The target is a DUF222 domain-containing protein from Pseudomonadota.

Target sequence: MPEREHAHPDDLLEQLLQRSDALHVRLNELLDDAAFDGSPRGEASLGMCVVAMEHAMALRALMTLGMPTSAVSLMRLQFEALTRAMWLIYAASDAAIEKLSVPLTIEAEQAAKNLPSAKDMIDQMGKRVGQGVPAAAHQMLAHFKDVSWNAMNSFVHGGIHPLRRSAEGFPVHLALQVLRNSNGLTTMTGMTMAILTGDETIAKPMSKIQPAFADCLPDLLKP

Starting binder sequence: SKKHPSKKENADYWYLFYFEPYRHELKRQIKETKEAGGSEEDQARLKQLKKDLKETEARLKKVQ

Folding the sequences together gives this model.
């Protein structure tokens, strides 16, 4: 029989997309039949989790369509939505929750623009580690921001790098990195949703999800 | 509210979430370092990886 060729770059992206879909299927299985508390804080956080999951789905669709430049921008929005979801659980004041719980109006939209930046949200959580904010939760967000998200921002916002990519094409291994990072944010979002259920039968299996999908998740950094 | 974390603090579940993949990666790196050979640098790295794995497993046992 002929010797198997090395995987073509397009085959690697297709394989990663298939594994990414399997991760999303597993997350949905774990959250199937989940009940979420109707508290204003819980509803606000869940709403942002749903937004993060929509961005993850859109990112995968854009990768499938051969549009990785736009997919990178969705990863930024995915990170911001996840960060806000966790901030709403762990650091947002009752007053901030109350402002976000009013009916959608021009005034409510203006109040949402006054929310802290993603950086400020992470910093606020860091100040409360050990006072209601789990150290591991904060550390994961901070690590992602410092390593993955900052690197991705320089590719999106840097004038030279985006211009050269448009002229030379998007490198496949960078597309793989973006997709892996999006999958990492997706599992963190699934864990956030599991916490919002208050149900150990959901949260415990969710806490153990990542090893089975290590092949489609970002490389780990030492804690 | 029923939506607050249950009997176990959400810290334990975040801790498991964070360290389970790290434990797996440490085991993988130990295997690769053993297979790479016996240089002084490889042996020092192997010793540190084994120490990190032992510490990680001890922490995980407390919450599993």
């Amino acid at each position: 029989m002929p010797e198997r060729e090395h995987a073509h770059p397009d085959d690697l992206l297709e394989q990663l997309l298939q594994r990414s879909d399997a991760l999303h299927v597993r997350l949905n299985e774990l959250l199937d039949d989940a009940a979420f508390d109707g508290s204003p804080r819980g509803e606000a956080s869940l709403g942002m989790c749903v937004v993060a999951m929509e961005h993850a789905m859109a990112l995968r669709a854009l990768m499938t369509l051969g549009m990785p430049t736009s997919a990178v921008s969705l990863m930024r929005l995915q990170f911001e939505a996840l960060t806000r979801a966790m901030w709403l659980i762990y650091a947002a004041s009752d007053a901030a929750i109350e402002k976000l719980s009013v009916p959608l109006t021009i005034e409510a939209e203006q109040a949402a623009k006054n929310l802290p930046s993603a950086k400020d949200m992470i910093d606020q959580m860091g100040k409360r580690v050990g006072q209601g904010v789990p150290a591991a939760a904060h550390q994961m967000l901070a690590h992602f921001k410092d390593v993955s998200w900052n690197a991705m921002n320089s590719f999106v916002h840097g004038g030279i790098h985006p211009l050269r990519r448009s002229a030379e094409g998007f490198p496949v291994h960078l597309a793989l990195q973006v997709l892996r990072n999006s999958n990492g944010l997706t599992t963190m979002t699934g864990m956030t949703m599991a916490i919002l259920t208050g149900d150990e039968t959901i949260a415990k299996p969710m806490s153990k999800i990542q090893p089975a999908f290590a092949d489609c998740l970002p490389d780990l950094l030492k804690p | 509210s029923k939506k607050h974390p249950s009997k176990k603090e959400n810290a334990d579940y975040w801790y498991l979430f964070y360290f389970e993949p790290y434990r797996h990666e440490l085991k993988r790196q130990i295997k690769e370092t053993k297979e790479a050979g016996g240089s002084e640098e490889d042996q020092a790295r192997l010793k540190q990886l084994k120490k990190d794995l032992k510490e990680t497993e001890a922490r995980l046992k407390k919450v599993q």

All structures and effects on binding described here are computed, not measured.

The first variant changes E to Q at binder position 25, in the first helix, and predicted affinity rises sharply. The glutamate only grazes target L220, whereas the glutamine rests against target D219 and hydrogen bonds to the backbone of L220. A neutral amide probably suits this loop because it keeps the reach of glutamate, can donate a hydrogen bond and brings no negative charge near D219. This variant becomes the template, the best design so far and the basis for further substitutions.

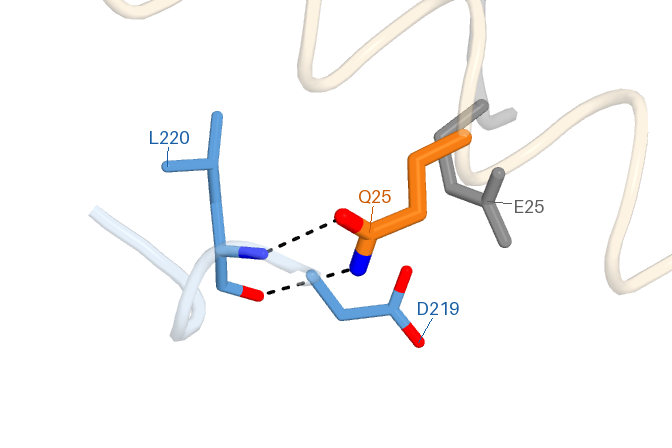
E to Q at position 25 beside target D219 and L220, with the old side chain gray, the new one orange and target residues blue. Here and below, any dashes link polar atoms that lie close in one sampled model; only those that persist from model to model count as bonds in the text.

Changing P to F at position 5 together with F to L at position 19 is predicted to stabilize the complex. In the binder's opening loop, proline lies against target G198, D199 and E200; phenylalanine keeps these neighbors and also reaches I195 and A203. Binder L19 meets target P223 as F19 did, and binder N10 gains a hydrogen bond to target Y90. The added nonpolar contact at position 5 is a plausible source of the gain, although neither substitution is tested alone. Both are carried into the template.

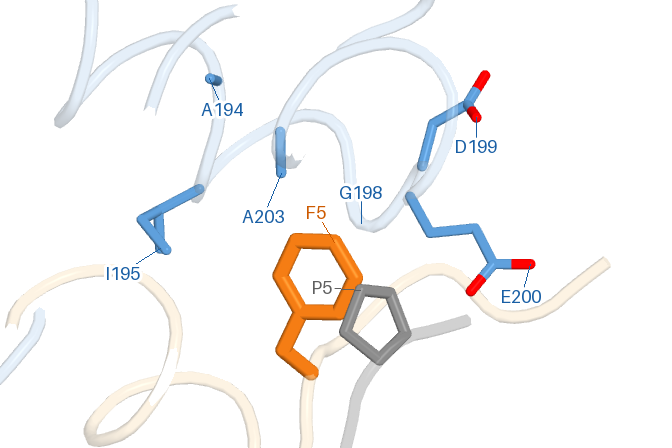
P to F at position 5, with target I195, G198, D199, E200 and A203.

With H to S at position 4 and Y to L at position 13, the design ranks about the same. Serine gives up the histidine's hydrogen bond to target D37. Leucine keeps the tyrosine's contacts with target A203 and K204, but trades M191 and E200 for I195. Binder E20 also gains a hydrogen bond to target S207, so losses and gains may balance. Neither substitution is kept.

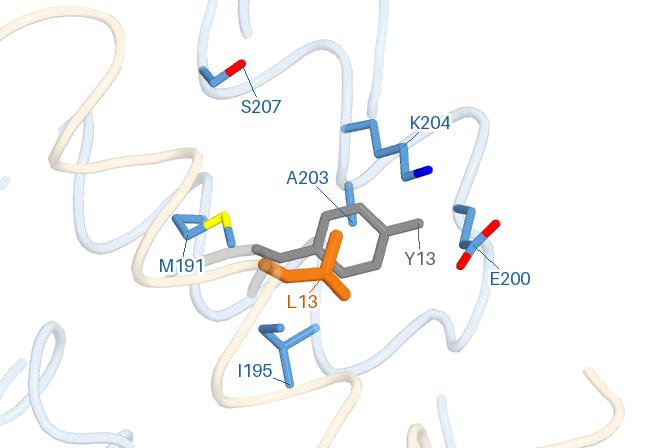
Y to L at position 13, among target M191, I195, E200, A203 and K204.

Substituting H to R at position 4 leaves predicted affinity essentially unchanged. Where histidine hydrogen bonds to target D37, arginine forms a salt bridge with it and adds a hydrogen bond to target S39. These interactions may only repay the cost of ordering a long side chain and taking it out of water. The template retains H4.

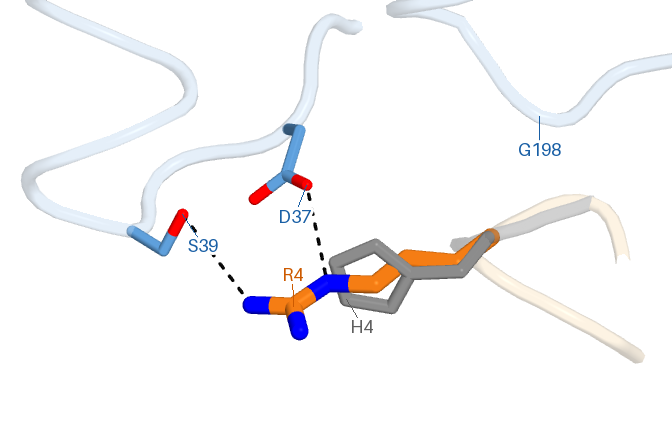
H to R at position 4, near target D37 and S39.

The calculation is also indifferent to Y to M at position 22. Tyrosine lies along target L220, K222 and P223, and methionine still covers L220 and K222. A long, flexible nonpolar side chain seems able to stand in for the ring, even though binder Y18 loses its hydrogen bond to target H143. The template stays as it is.

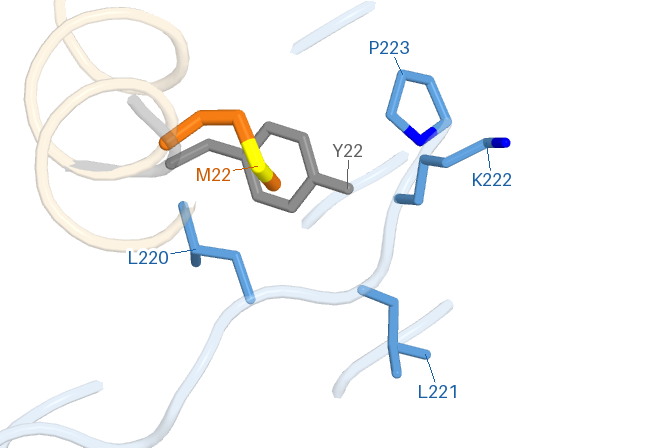
Y to M at position 22, alongside target residues L220 to P223.

A variant combining F to K at position 17 with R to K at position 28 ranks far worse. Binder F17 sits among target M140, T187, M188 and M191, a largely nonpolar pocket formed by helices. Lysine occupies the same site and hydrogen bonds to T187, but burying its charge among methionines is likely to be costly. At position 28, lysine fails to maintain the arginine's salt bridge to target D219. Either substitution could contribute to the drop, and both are discarded.

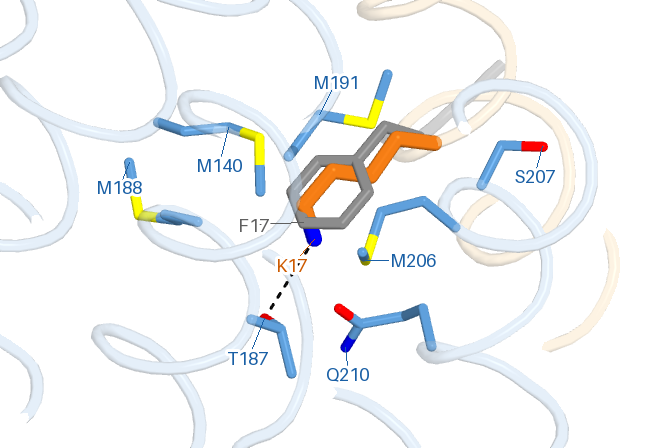
F to K at position 17, surrounded by target M140, T187, M188 and M191.

Pairing Y to L at position 13 with Y to L at position 15 makes no appreciable difference to predicted stability. Binder L13 again leaves target M191 and E200 for I195 while holding on to A203 and K204. Binder Y15 rests on target A136, which leucine only brushes. Neither tyrosine appears essential when leucine takes its place, but the template keeps both.

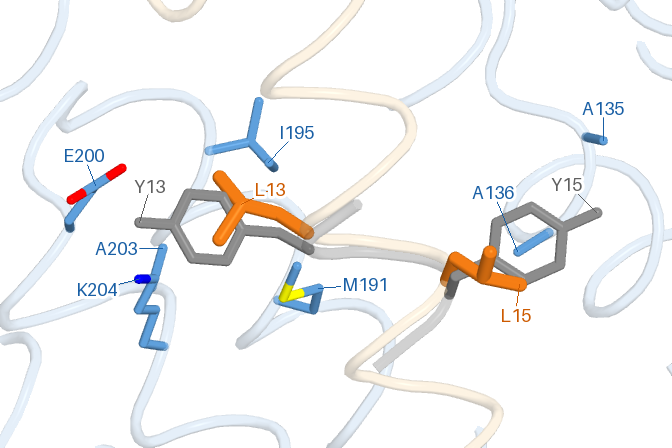
Y to L at positions 13 and 15, with target A136, M191, I195, A203 and K204.

After L to A at position 16, predicted affinity holds steady. Both side chains make only glancing contact with target S207, so the larger one probably contributes little to the interface. The alanine is not carried forward.

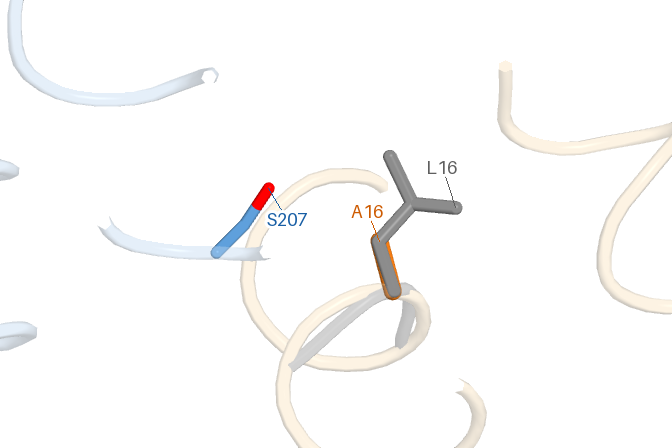
L to A at position 16, next to target S207.

Changing F to Q at position 5 and L to A at position 19 is predicted to destabilize the complex severely. Glutamine has no lasting contact with the target, leaving the patch from I195 to A203 without the ring that covered it. Alanine likewise loses the leucine's contact with target P223. The loss of nonpolar packing at separate sites probably explains the result, though their shares cannot be separated. F5 and L19 stay in the template.

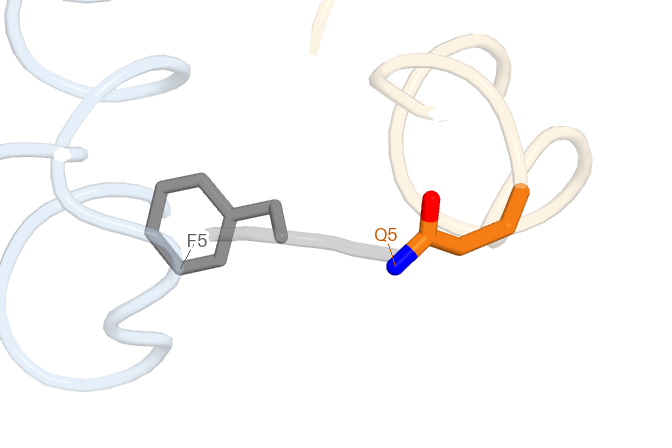
F to Q at position 5, with the old binder overlaid on the new pose and no target residue near enough to draw.

The combination of F to H at position 5 and F to L at position 17 is strongly disfavored by the calculation. Histidine hydrogen bonds to the backbone of target D199 and E200 but lacks the phenylalanine's contacts with I195 and A203. Leucine still meets target M140 and M191, yet no longer reaches T187 or M188. Both substitutions give up hydrophobic contact, which the new hydrogen bonds apparently cannot replace. Neither is adopted.

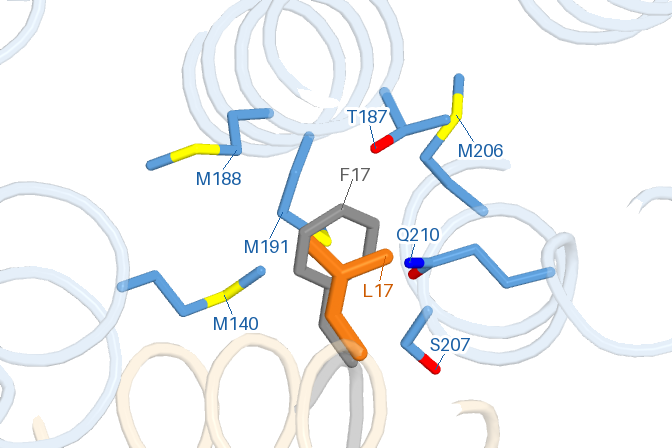
F to L at position 17, with target M140, T187, M188, M191 and S207.

On changing Q to Y at position 25, predicted affinity falls steeply. The glutamine's contacts with target D219 and L220 disappear, and the binder shifts so that tyrosine hydrogen bonds to target D37 instead. Binder Y13 and Y15 also lose contact with target M191 and A136, respectively. The bulky ring may be unable to reproduce the amide's fit against the loop backbone. The template keeps Q25.

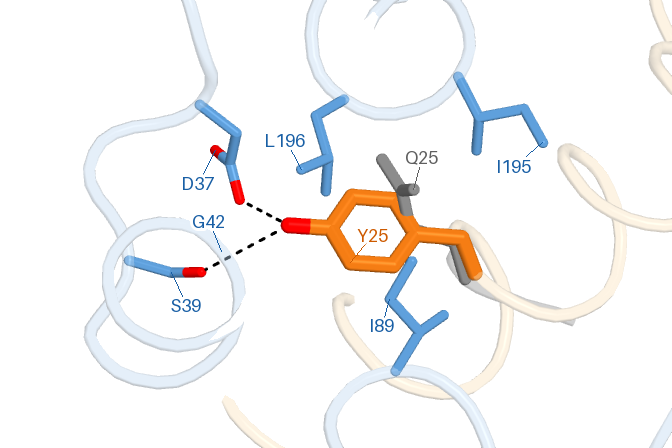
Q to Y at position 25, with the old binder overlaid on the new pose near target D37, S39 and I195.

The variant with P to V at position 21 ranks worse. Proline nestles against target Q210 and L220, while valine lies against target I195 in a different binding arrangement. Proline within a helix often bends it, so P21 may shape the binder to follow this surface, although the contacts alone do not establish that. The proline is retained.

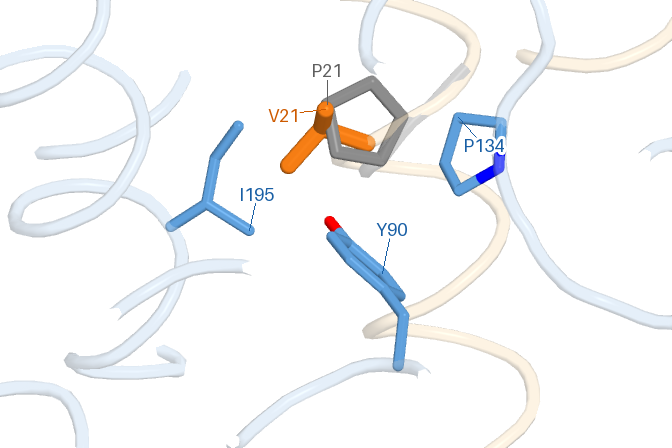
P to V at position 21, with the old binder overlaid on the new pose beside target Y90, P134 and I195.

Introducing A to E at position 11 along with Y to L at position 13 is neutral in the calculation. Glutamate makes fuller contact with target P134 than alanine does, but gains no charged partner. Leucine once more sits against target I195, A203 and K204. Since the other variants containing L13 also rank level with the template, the glutamate seems to add little, and neither substitution is taken up.

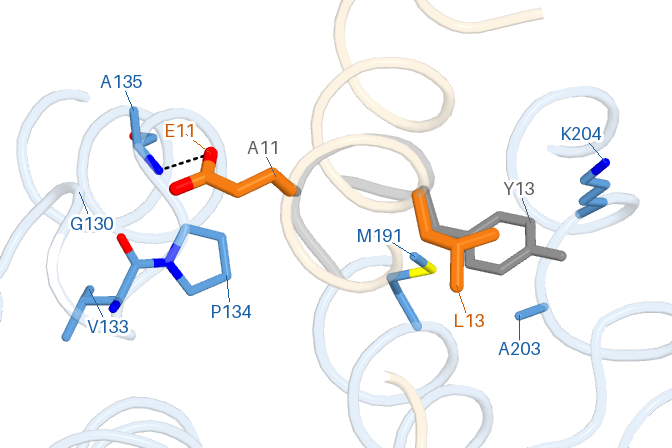
A to E at position 11 and Y to L at position 13, with target P134, M191, A203 and K204.

Together, Y to S at position 13 and Q to E at position 25 are predicted to destabilize the complex. Serine only skims target M191, I195 and A203, without the packing that tyrosine or leucine supplies. Glutamate touches target L220 but loses the backbone hydrogen bond and the contact with D219. This reverses the earlier favorable substitution at position 25, which could explain the decline by itself, so the cost of serine is uncertain. The template is unchanged.

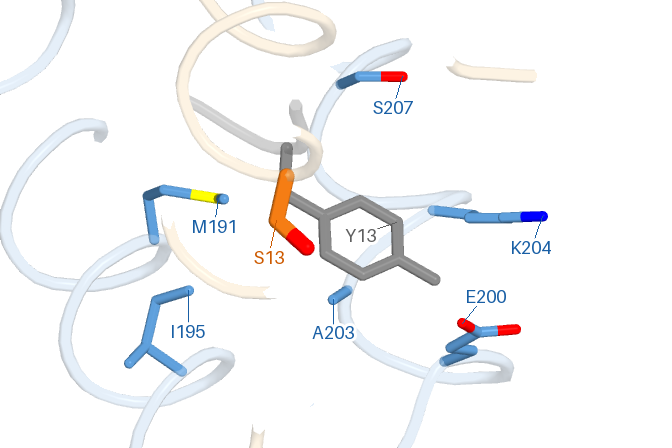
Y to S at position 13, facing target M191, I195, E200, A203 and K204.

Substituting Y to D at position 22 makes predicted affinity fall sharply. Aspartate stays in contact with target K222 but forms no salt bridge, and the tyrosine's packing against target L220 and P223 is gone. Given that methionine is tolerated, this position probably needs length and nonpolar surface more than a charge opposite to the nearby lysine. Y22 remains in the template.

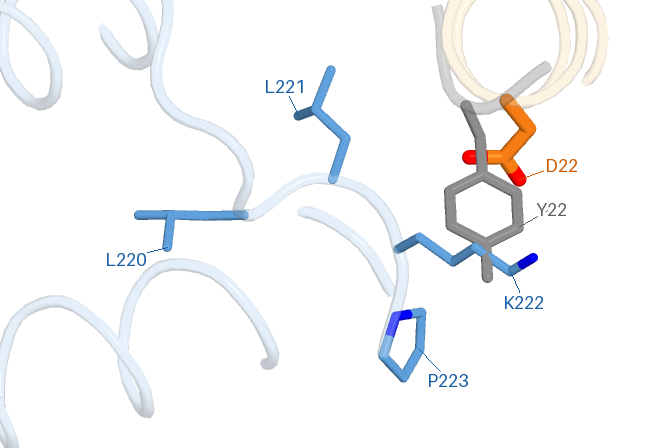
Y to D at position 22, beside target L220, K222 and P223.

A variant carrying K to N at position 3 and L to A at position 16 ranks level with the template. Lysine and asparagine both sit at the fringe of target T197 and G198, and binder position 16 again scarcely reaches target S207. The salt bridge from binder E55 to target K222 disappears without an evident penalty. Both substitutions are left behind.

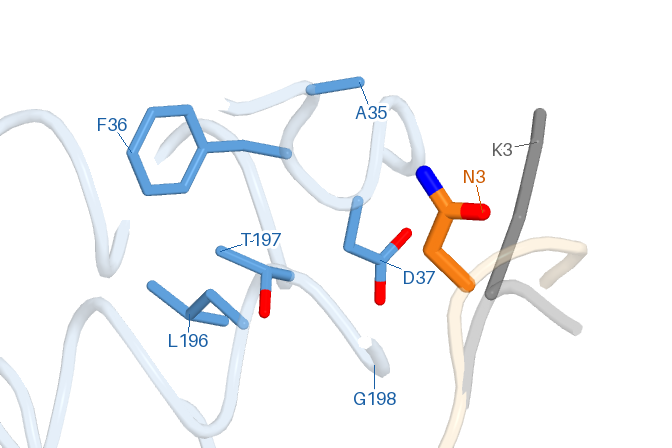
K to N at position 3, near target D37, T197 and G198.

The calculation strongly disfavors F to I at position 17. Isoleucine keeps contact with target M191 but lies toward I195 and A203, away from M140, T187, M188 and Q210. Binder F5 also loses its hold on target D199, E200 and A203. Because this substitution is made alone, it suggests that hydrophobicity is not enough at position 17: a short, branched side chain probably cannot fill the pocket as the flat ring does. The template keeps F17.

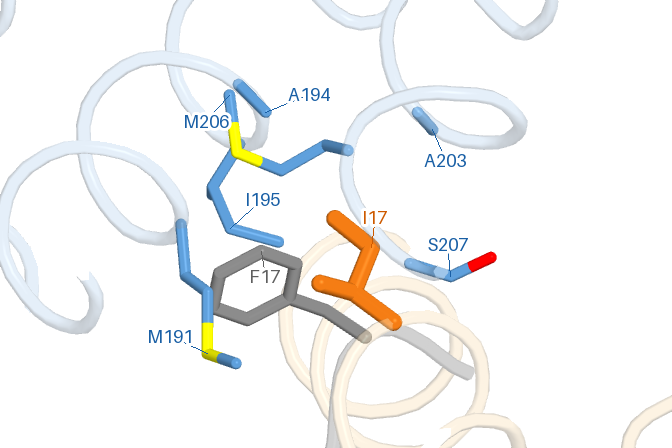
F to I at position 17, with the old binder overlaid on the new pose by target M191, I195 and A203.

With F to Y at position 5 and Q to V at position 25, the design ranks far worse. The binder docks differently: residue 5 leaves the patch around target I195 for L220, L221 and K222, while residue 25 leaves target D219 and L220 and ends up just within reach of I195. Valine cannot make the glutamine's side-chain hydrogen bond, and the tyrosine hydroxyl may fit poorly at the original site, but the rearrangement cannot be assigned to either alone. Neither is kept.

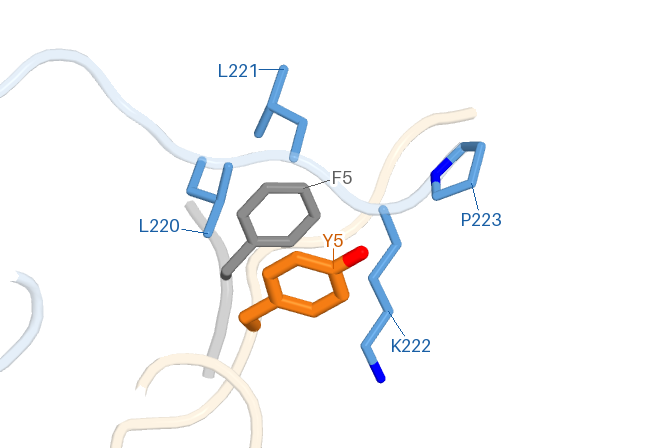
F to Y at position 5, with the old binder overlaid on the new pose next to target residues L220 to P223.

The best design overall is the template carrying E to Q at position 25, P to F at position 5 and F to L at position 19. It ranks far better than the starting binder, and its interface is predicted with confidence.

Final binder sequence: SKKHFSKKENADYWYLFYLEPYRHQLKRQIKETKEAGGSEEDQARLKQLKKDLKETEARLKKVQ

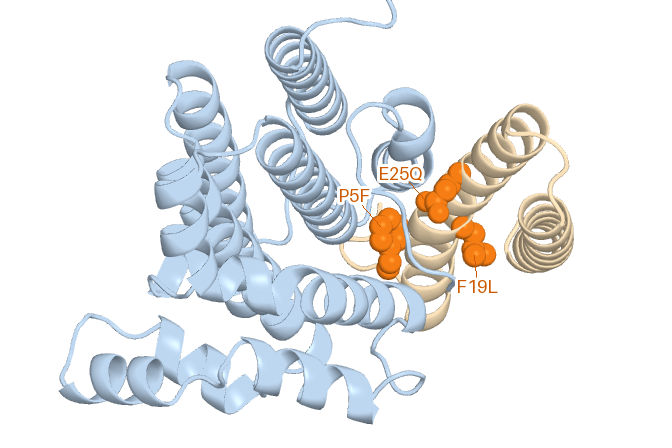
The whole final complex, with the target pale blue, the binder pale orange and the side chains that differ from the start as orange spheres.

The predictions favor a binder whose first helix and preceding loop cover the target's nonpolar surface, supported by a well-placed amide. The clearest preferences are phenylalanine at position 17, in the pocket of target M140, T187, M188 and M191, and glutamine at position 25, against target D219 and the L220 backbone. Position 22 favors a large side chain with nonpolar surface, such as tyrosine or methionine, and position 21 favors proline over valine. Phenylalanine is preferred at position 5, over target I195 and A203, with leucine at position 19 against target P223, although that evidence comes only from paired substitutions. Position 13 accepts tyrosine or leucine.

Binder W14 lies among target M86, P134, M140, M191 and I195 and, like binder N10, hydrogen bonds to target Y90. Binder Y18 hydrogen bonds to target H143 and the L221 backbone. These residues look central in the model, but no variant tests them. Binder positions 3, 4, 11, 15 and 16 tolerate the substitutions tried, with no predicted gain.

The calculations argue against a charged or smaller aliphatic residue at position 17, aspartate at position 22, and acidic, aromatic or branched nonpolar replacements for Q25. They also give no support for trading nonpolar packing for extra hydrogen bonds at positions 5 and 17.